Side-chain swaps in a minibinder against a Mucilaginibacter DUF4251 protein

The starting design was a 63-residue minibinder that laid its first helix and the following loop across the strands of a DUF4251 domain-containing protein from Mucilaginibacter. All structures and outcomes here were computed, so gains and losses reflect predictions, not measured binding.

Target sequence: MKHLLLTALLFCFASTGFAQTNLISYDDLSYLLHNNINKADTFFTAKGHTLVKKDEKKNLRNYSLKIPGGTYVNTNVRVDGRRMYVEMETNELAQYNMIYNSISQYLDKESATPDVQTFTVKDLGVIYVMVNDAVPYNPIRREYTIRIVANKGITAYN

Starting binder: MSRAERQRRRRAIILEHMVRAGWTVDEAVSPVSDDVSEEEAREYREYLEEVDAEVERKRARRQ

Co-folded model of the target and the binder:
Amino acid sequence: MKHLLLTALLFCFASTGFAQTNLISYDDLSYLLHNNINKADTFFTAKGHTLVKKDEKKNLRNYSLKIPGGTYVNTNVRVDGRRMYVEMETNELAQYNMIYNSISQYLDKESATPDVQTFTVKDLGVIYVMVNDAVPYNPIRREYTIRIVANKGITAYN
Amino acid sequence: MSRAERQRRRRAIILEHMVRAGWTVDEAVSPVSDDVSEEEAREYREYLEEVDAEVERKRARRQ
């Protein structure tokens, strides 16, 4: 019956394909931050995101993913000097959870405020997270901001 | 409040948090410069310069 167990495992894995394929995981962020911005277009496009704006002088790229059902993931990537900045805006809970669950252990409790959580991830940089309700009484429609300020010099030049 | 205004408010809060944690105003603002108008970028900068001045006053009092 090992084949039934392997088949069941493969089925469970396949059923999450869209959410994991198109969303940005922690490992995806790590890849992005350790590579030059020129690889961002290929990376985001391969994950189904659309390039919305590109500013060559400022090394800035804006990507957008629209998800069936009306949620979105918008990502700004910029390099300024030897530092990459990534700002993600999303109302897709799965996107938020994918990143938050991977960084939650790095919470800097002394830096946290009611509005902003700060995570110090030694290999990547500093991550700021806000959860914003559009109104206090609408808990099913939240918006998430995740801003990543990479450590200086971890972004590759090519 | 519109989605754009909510995003702007969240950015301002995060940028202020960064400046209070020791980032320069330029470092905090640079990631948003192309995502917003020049006027909006200037408004962020003006606000953050006030925050930076407050931080400097507090530091000076403790020395």

In the helix, binder R6, R10 and R11 faced the target's acidic E87, E89 and E143, while I13, I14, H17 and M18 covered the area around target M130 and Y128. In the loop, binder W23 rested against target R83 and V149, and residues 28 to 35 ran past target R147, Y85, R78 and K53. Each round was compared with the reference, the best design up to that point.

Round 1. R10->K gave a predicted loss. In the helix, arginine had formed salt bridges with target E89 and E143 and a hydrogen bond to T145. Lysine kept the E143 bridge and the contact with M130 and N132 but gave up the rest, suggesting that positive charge alone was not enough here.

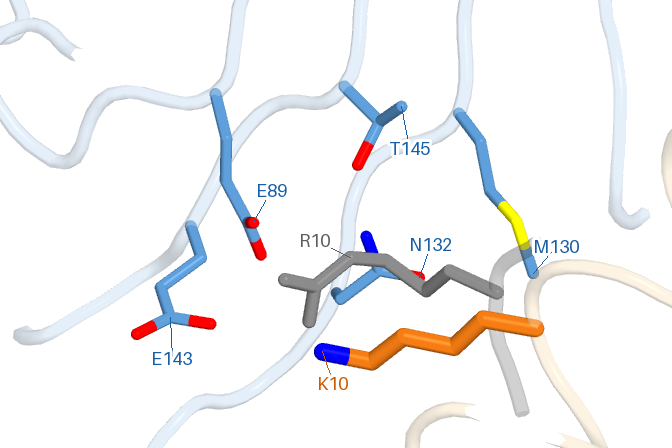
R10->K beside target E89, M130, N132, E143 and T145, with the old side chain gray, the new one orange and target residues blue. Dashes in these pictures mark polar contacts in a single prediction; some don't hold up in repeat predictions, and the text doesn't count them.

Round 2. With A28->Y, predicted affinity fell sharply. This loop alanine had hydrogen-bonded to target R147 through its backbone, and the variant could not be placed reliably. A bulky ring may have disturbed the loop shape that presented that backbone.

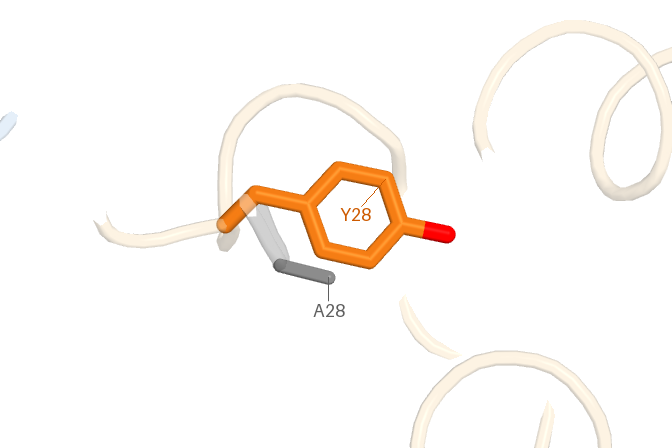
A28->Y, with no target residue close enough to be drawn.

Round 3. E27->Y produced a predicted loss. The loop glutamate had only grazed target Y85, and the tyrosine variant had no dependable binding geometry. So faint a contact does not explain the result.

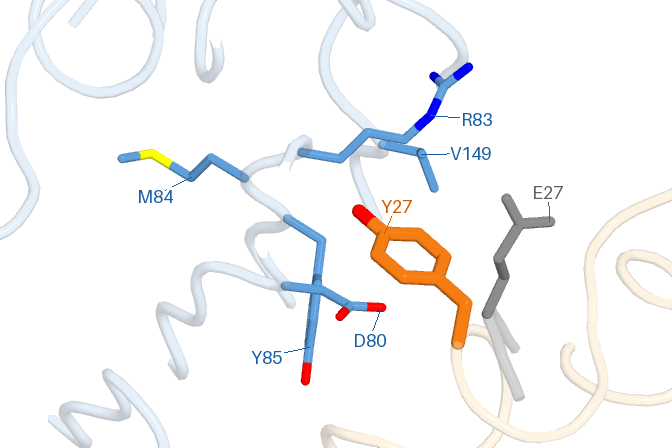
E27->Y near target D80, R83, M84, Y85 and V149.

Round 4. Predicted affinity fell with P31->E. The loop proline had sat against target Y85, whereas the variant's position was uncertain. Glutamate may have been poorly suited to a spot near the target's own acidic E87.

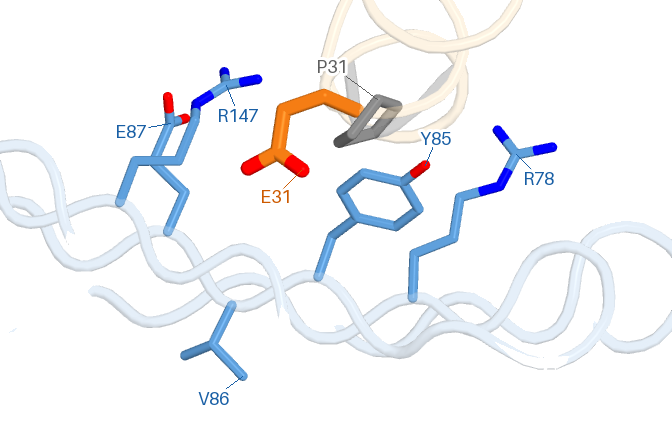
P31->E laid onto the earlier pose, with target R78, Y85, E87 and R147.

Round 5. R10->Y brought a predicted gain and became the reference. Tyrosine surrendered arginine's salt bridges but lay against target M130, N132 and E143, hydrogen-bonding to the last. Taken with the lysine result, this suggested that a broad, flat side chain with a polar tip mattered more than charge.

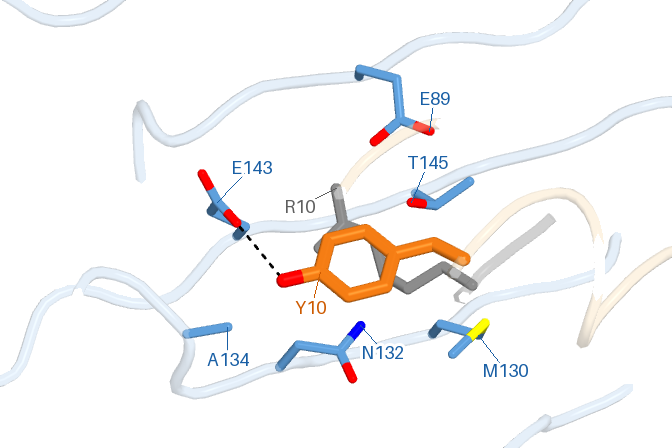
R10->Y among target E89, M130, N132, A134, E143 and T145.

Round 6. With S30->V, predicted affinity rose, and the swap was kept. In the reference, this loop serine had touched target Y85 and made a backbone hydrogen bond to R78. Valine nestled against R78, D80 and Y85, with its backbone now bonding to R147. Its branched, nonpolar side chain probably filled the space better.

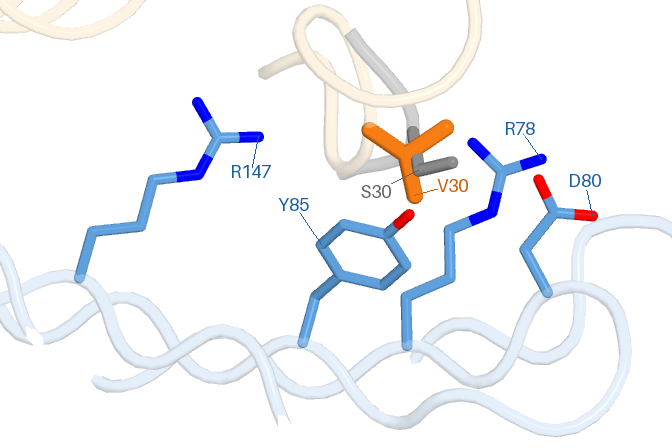
S30->V with target R78, D80, Y85 and R147.

Round 7. L15->E and P31->R together gave a predicted gain, and both were carried forward. In the helix, leucine had scarcely reached target R147, whereas glutamate formed a salt bridge with it. In the loop, proline had by then been leaning on target R78, and arginine met N76 instead. Binder V30 also regained the backbone bond to R78. The new charge pair was a plausible contributor, but the credit could not be divided between the swaps.

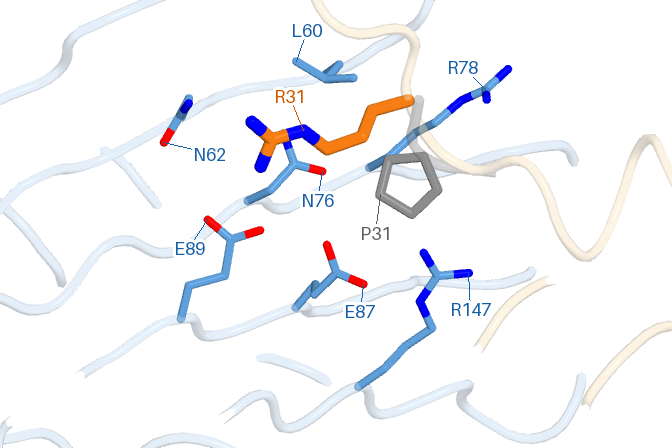
P31->R with target L60, N62, N76, R78, E87 and E89.

Round 8. H17->M with V30->Y led to a large predicted loss and no trustworthy model of the complex. The helix histidine had contacted target T113, V116 and Y128 and hydrogen-bonded to T118, a bond methionine is ill equipped to make. Tyrosine may also have overfilled valine's place among target R78, Y85 and R147. Either swap, or both, could have been responsible.

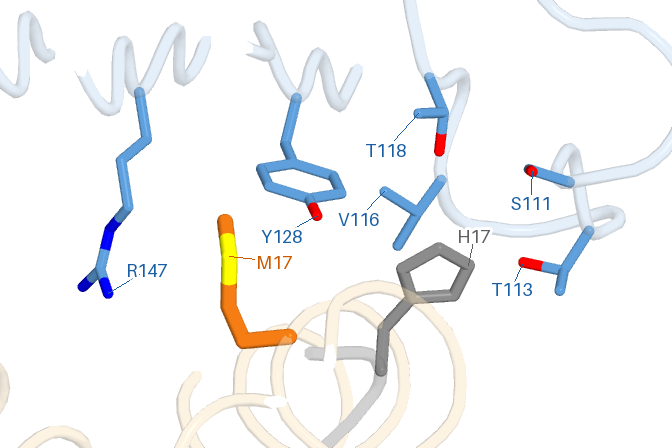
H17->M laid onto the earlier pose, with target S111, T113, V116, T118 and Y128.

Round 9. On combining Q7->K and D34->F, predicted affinity fell steeply. The helix glutamine had hydrogen-bonded to target Y72 and touched E89, and the loop aspartate had formed a salt bridge with K53. The variant found no convincing placement, and this round alone could not apportion the loss.

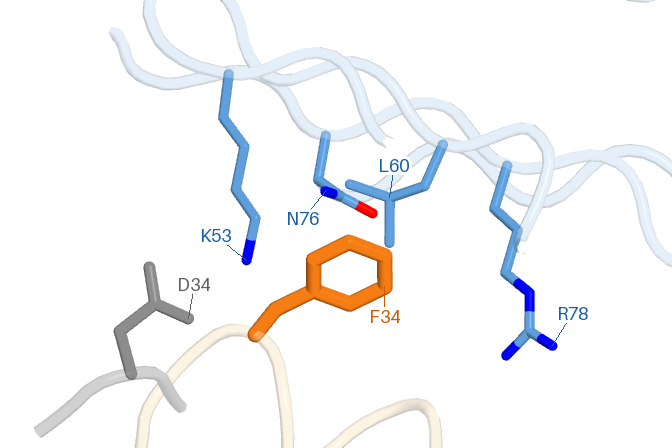
D34->F laid onto the earlier pose, with target K53, L60, N76 and R78.

Round 10. D34->F by itself gave a predicted loss. Phenylalanine settled against target K53 and L60, but that nonpolar contact apparently did not repay the lost salt bridge. The drop was milder than in round 9, implying that Q7->K had added harm there.

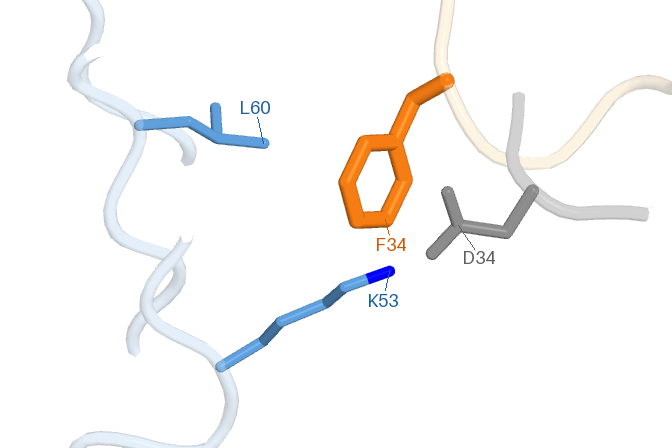
D34->F beside target K53 and L60, with the old binder laid onto the new pose.

Round 11. Y10->Q caused a large predicted loss, leaving the binder's placement unresolved. Glutamine can form hydrogen bonds, but it lacks the ring that had spread over target M130, N132 and E143. That again pointed to the value of a broad surface at this position.

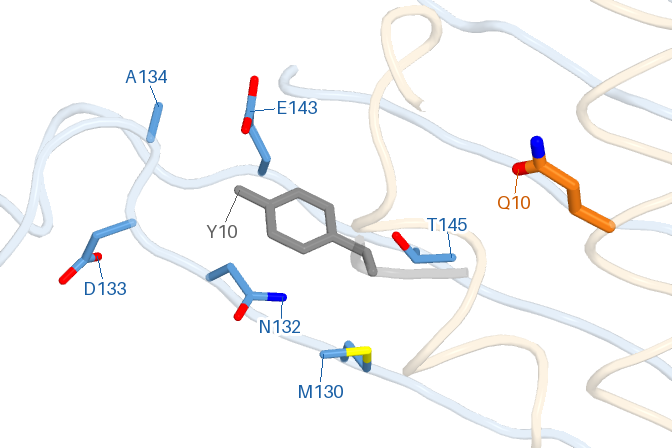
Y10->Q laid onto the earlier pose, with target M130, N132, A134, E143 and T145.

Round 12. Predicted affinity fell markedly with D35->S, and no reliable complex emerged. This loop aspartate had hydrogen-bonded to target N62 and N76 in the starting design but had no persistent partner in the reference. The contacts offered no explanation, though it may have helped shape the loop.

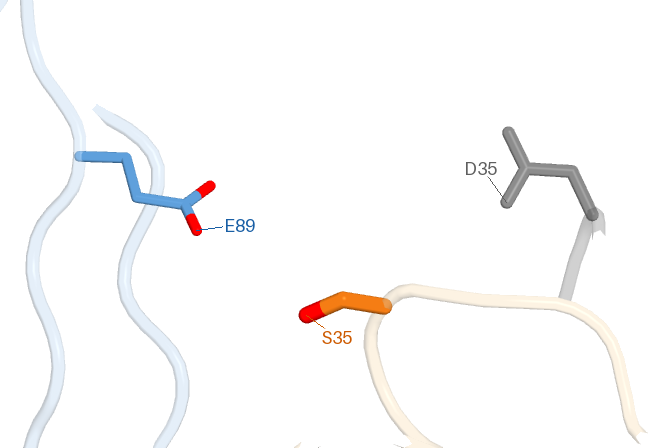
D35->S laid onto the earlier pose, with target E89.

Round 13. W23->F resulted in a large predicted loss. The loop tryptophan had touched target R83 and V149 and hydrogen-bonded to Y128. Phenylalanine, smaller and without the indole NH, kept only V149. The binder also shifted, and its Y10 lost hold of target E143, suggesting that tryptophan helped position the whole interface.

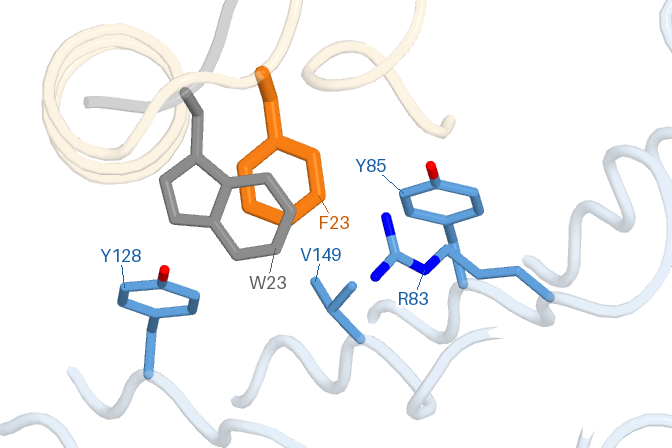
W23->F with target R83, Y85, Y128 and V149.

Round 14. With Q7->R, predicted affinity fell a long way. Glutamine's contacts with target Y72 and E89 gave way to an ill-defined complex. Although target E89 and E143 might seem to invite a positive charge, this round and round 9 suggested that a shorter, neutral amide fitted better.

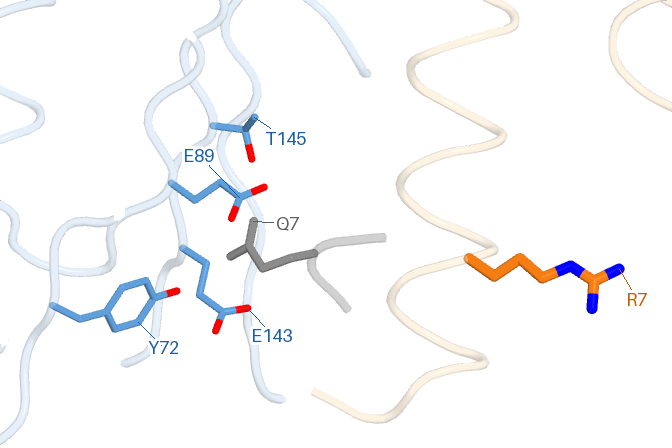
Q7->R laid onto the earlier pose, with target Y72, E89, E143 and T145.

Round 15. R42->E gave a predicted loss. The position lay in the second helix, where neither residue made lasting contact with the target. Elsewhere, hydrogen bonds from binder Q7 to target Y72 and from binder V30 to target R78 disappeared, among other rearrangements. Any effect of the charge reversal was presumably indirect.

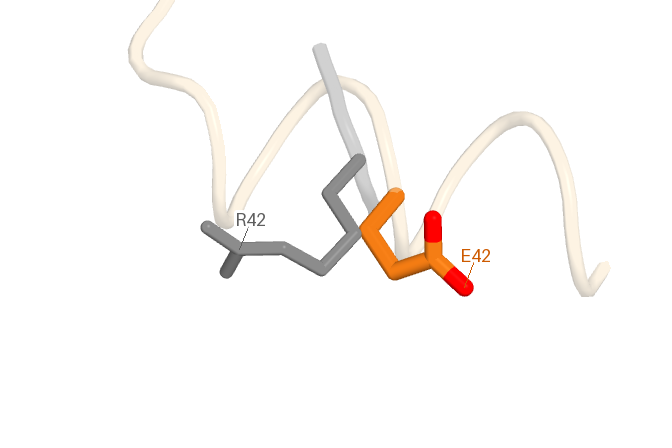
R42->E, with no target residue near enough to be drawn.

Round 16. A large predicted loss followed A21->K. The alanine, late in the first helix, had no consistent target partner, and the lysine variant could not be positioned with confidence. Crowding by the longer side chain was possible, but the contacts did not reveal a cause.

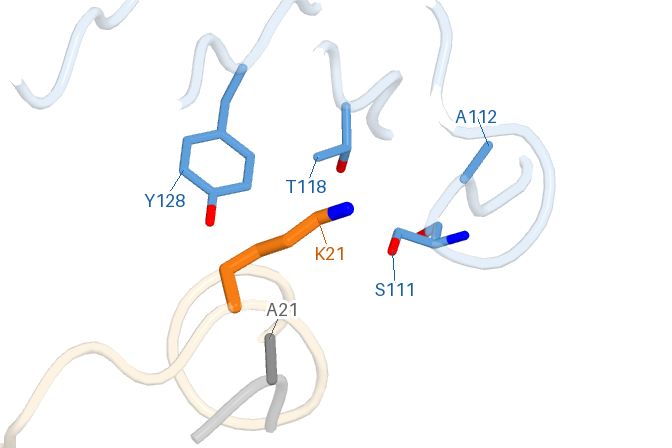
A21->K laid onto the earlier pose, with target S111, A112, T118 and Y128.

Round 17. Predicted affinity fell with R31->K. Arginine had rested against target N76, while lysine formed a salt bridge with D80 but came close to the like-charged R78. Binder V30 also lost its packing against target R78 and Y85. That disruption and the repulsion probably outweighed the new bridge.

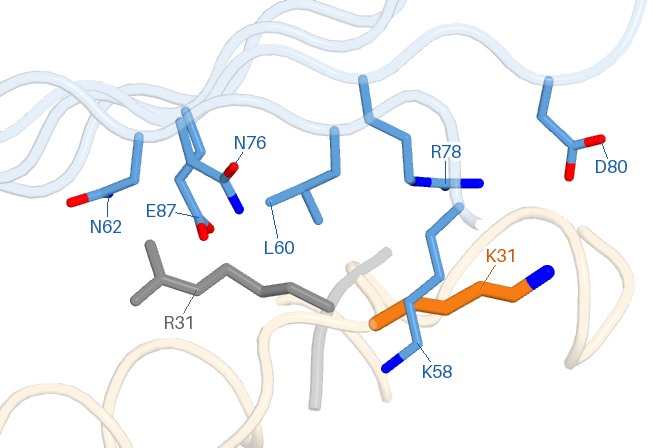
R31->K with target L60, N62, N76, R78, D80 and E87.

Round 18. V30->A brought a large predicted loss and an uncertain binding mode. Valine had occupied the space among target R78, Y85 and R147. Alanine, like the original serine, was probably too small to fill it.

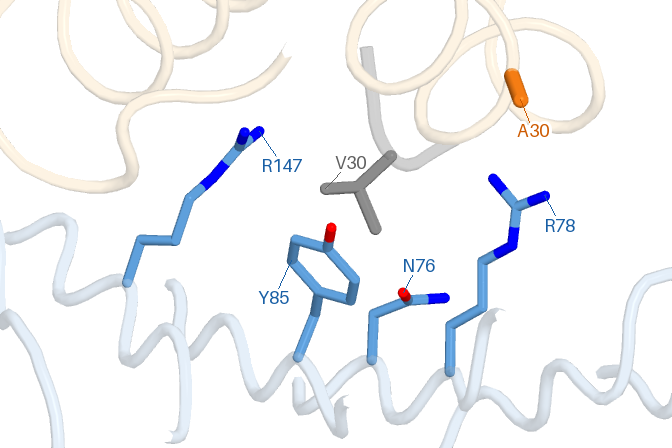
V30->A laid onto the earlier pose, with target N76, R78, Y85 and R147.

Round 19. With R11->Y, predicted affinity fell heavily, and the model gave no clear placement. This helix arginine had lain along target E87 and formed a salt bridge with E89. Unlike its neighbor at position 10, it seemed to need its charge against these acids.

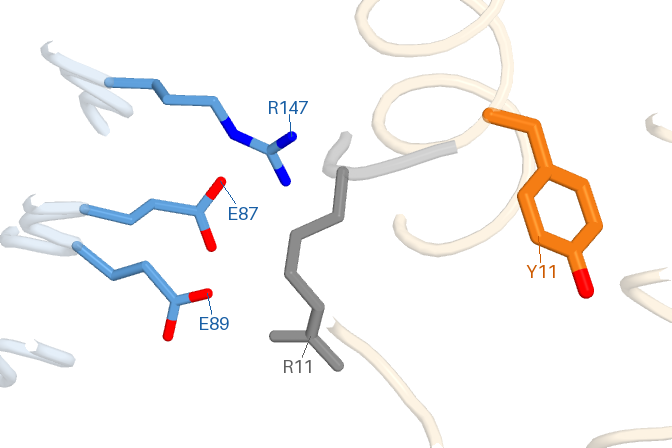
R11->Y laid onto the earlier pose, with target E87, E89 and R147.

The best design overall came from round 7 and carried R10->Y, L15->E, S30->V and P31->R. It showed a large predicted gain over the start, with a confidently modelled interface.

Final binder: MSRAERQRRYRAIIEEHMVRAGWTVDEAVVRVSDDVSEEEAREYREYLEEVDAEVERKRARRQ

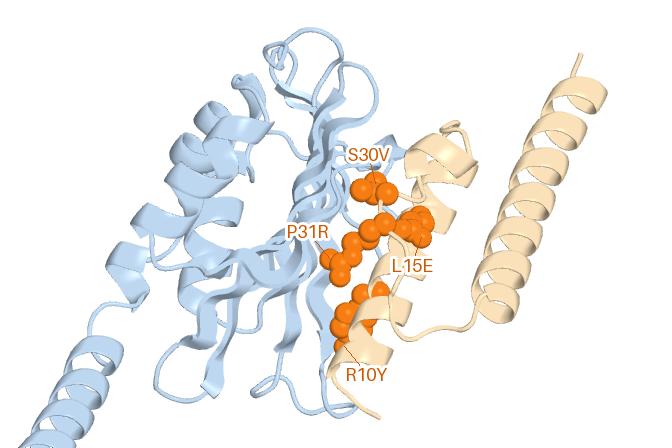
The whole final complex, with the target pale blue, the binder pale orange and side chains that differ from the start as orange spheres.

For this target, the predictions favor an interface carried by both helix and loop. In the binder's helix, they favor tyrosine at 10 over target M130, N132 and E143, neutral glutamine at 7 beside Y72, and arginine at 11 against E87 and E89. Binder I13, I14, H17 and M18 covered the area around target M130 and Y128, though none was tested alone. In the binder's loop, they favor tryptophan at 23 between target R83, Y128 and V149, a compact branched residue at 30 among R78, Y85 and R147, and an acid at 34 facing K53. Glutamate at 15, paired with target R147, and arginine at 31 were favored as a pair, with arginine preferred to lysine.

The predictions argue against shrinking binder residues 10, 23 or 30, putting long basic side chains at 7 or 21, or placing tyrosine at 11, 27 or 28. They also favor keeping binder D35 and R42, even though neither held steady contact with the target in the final model.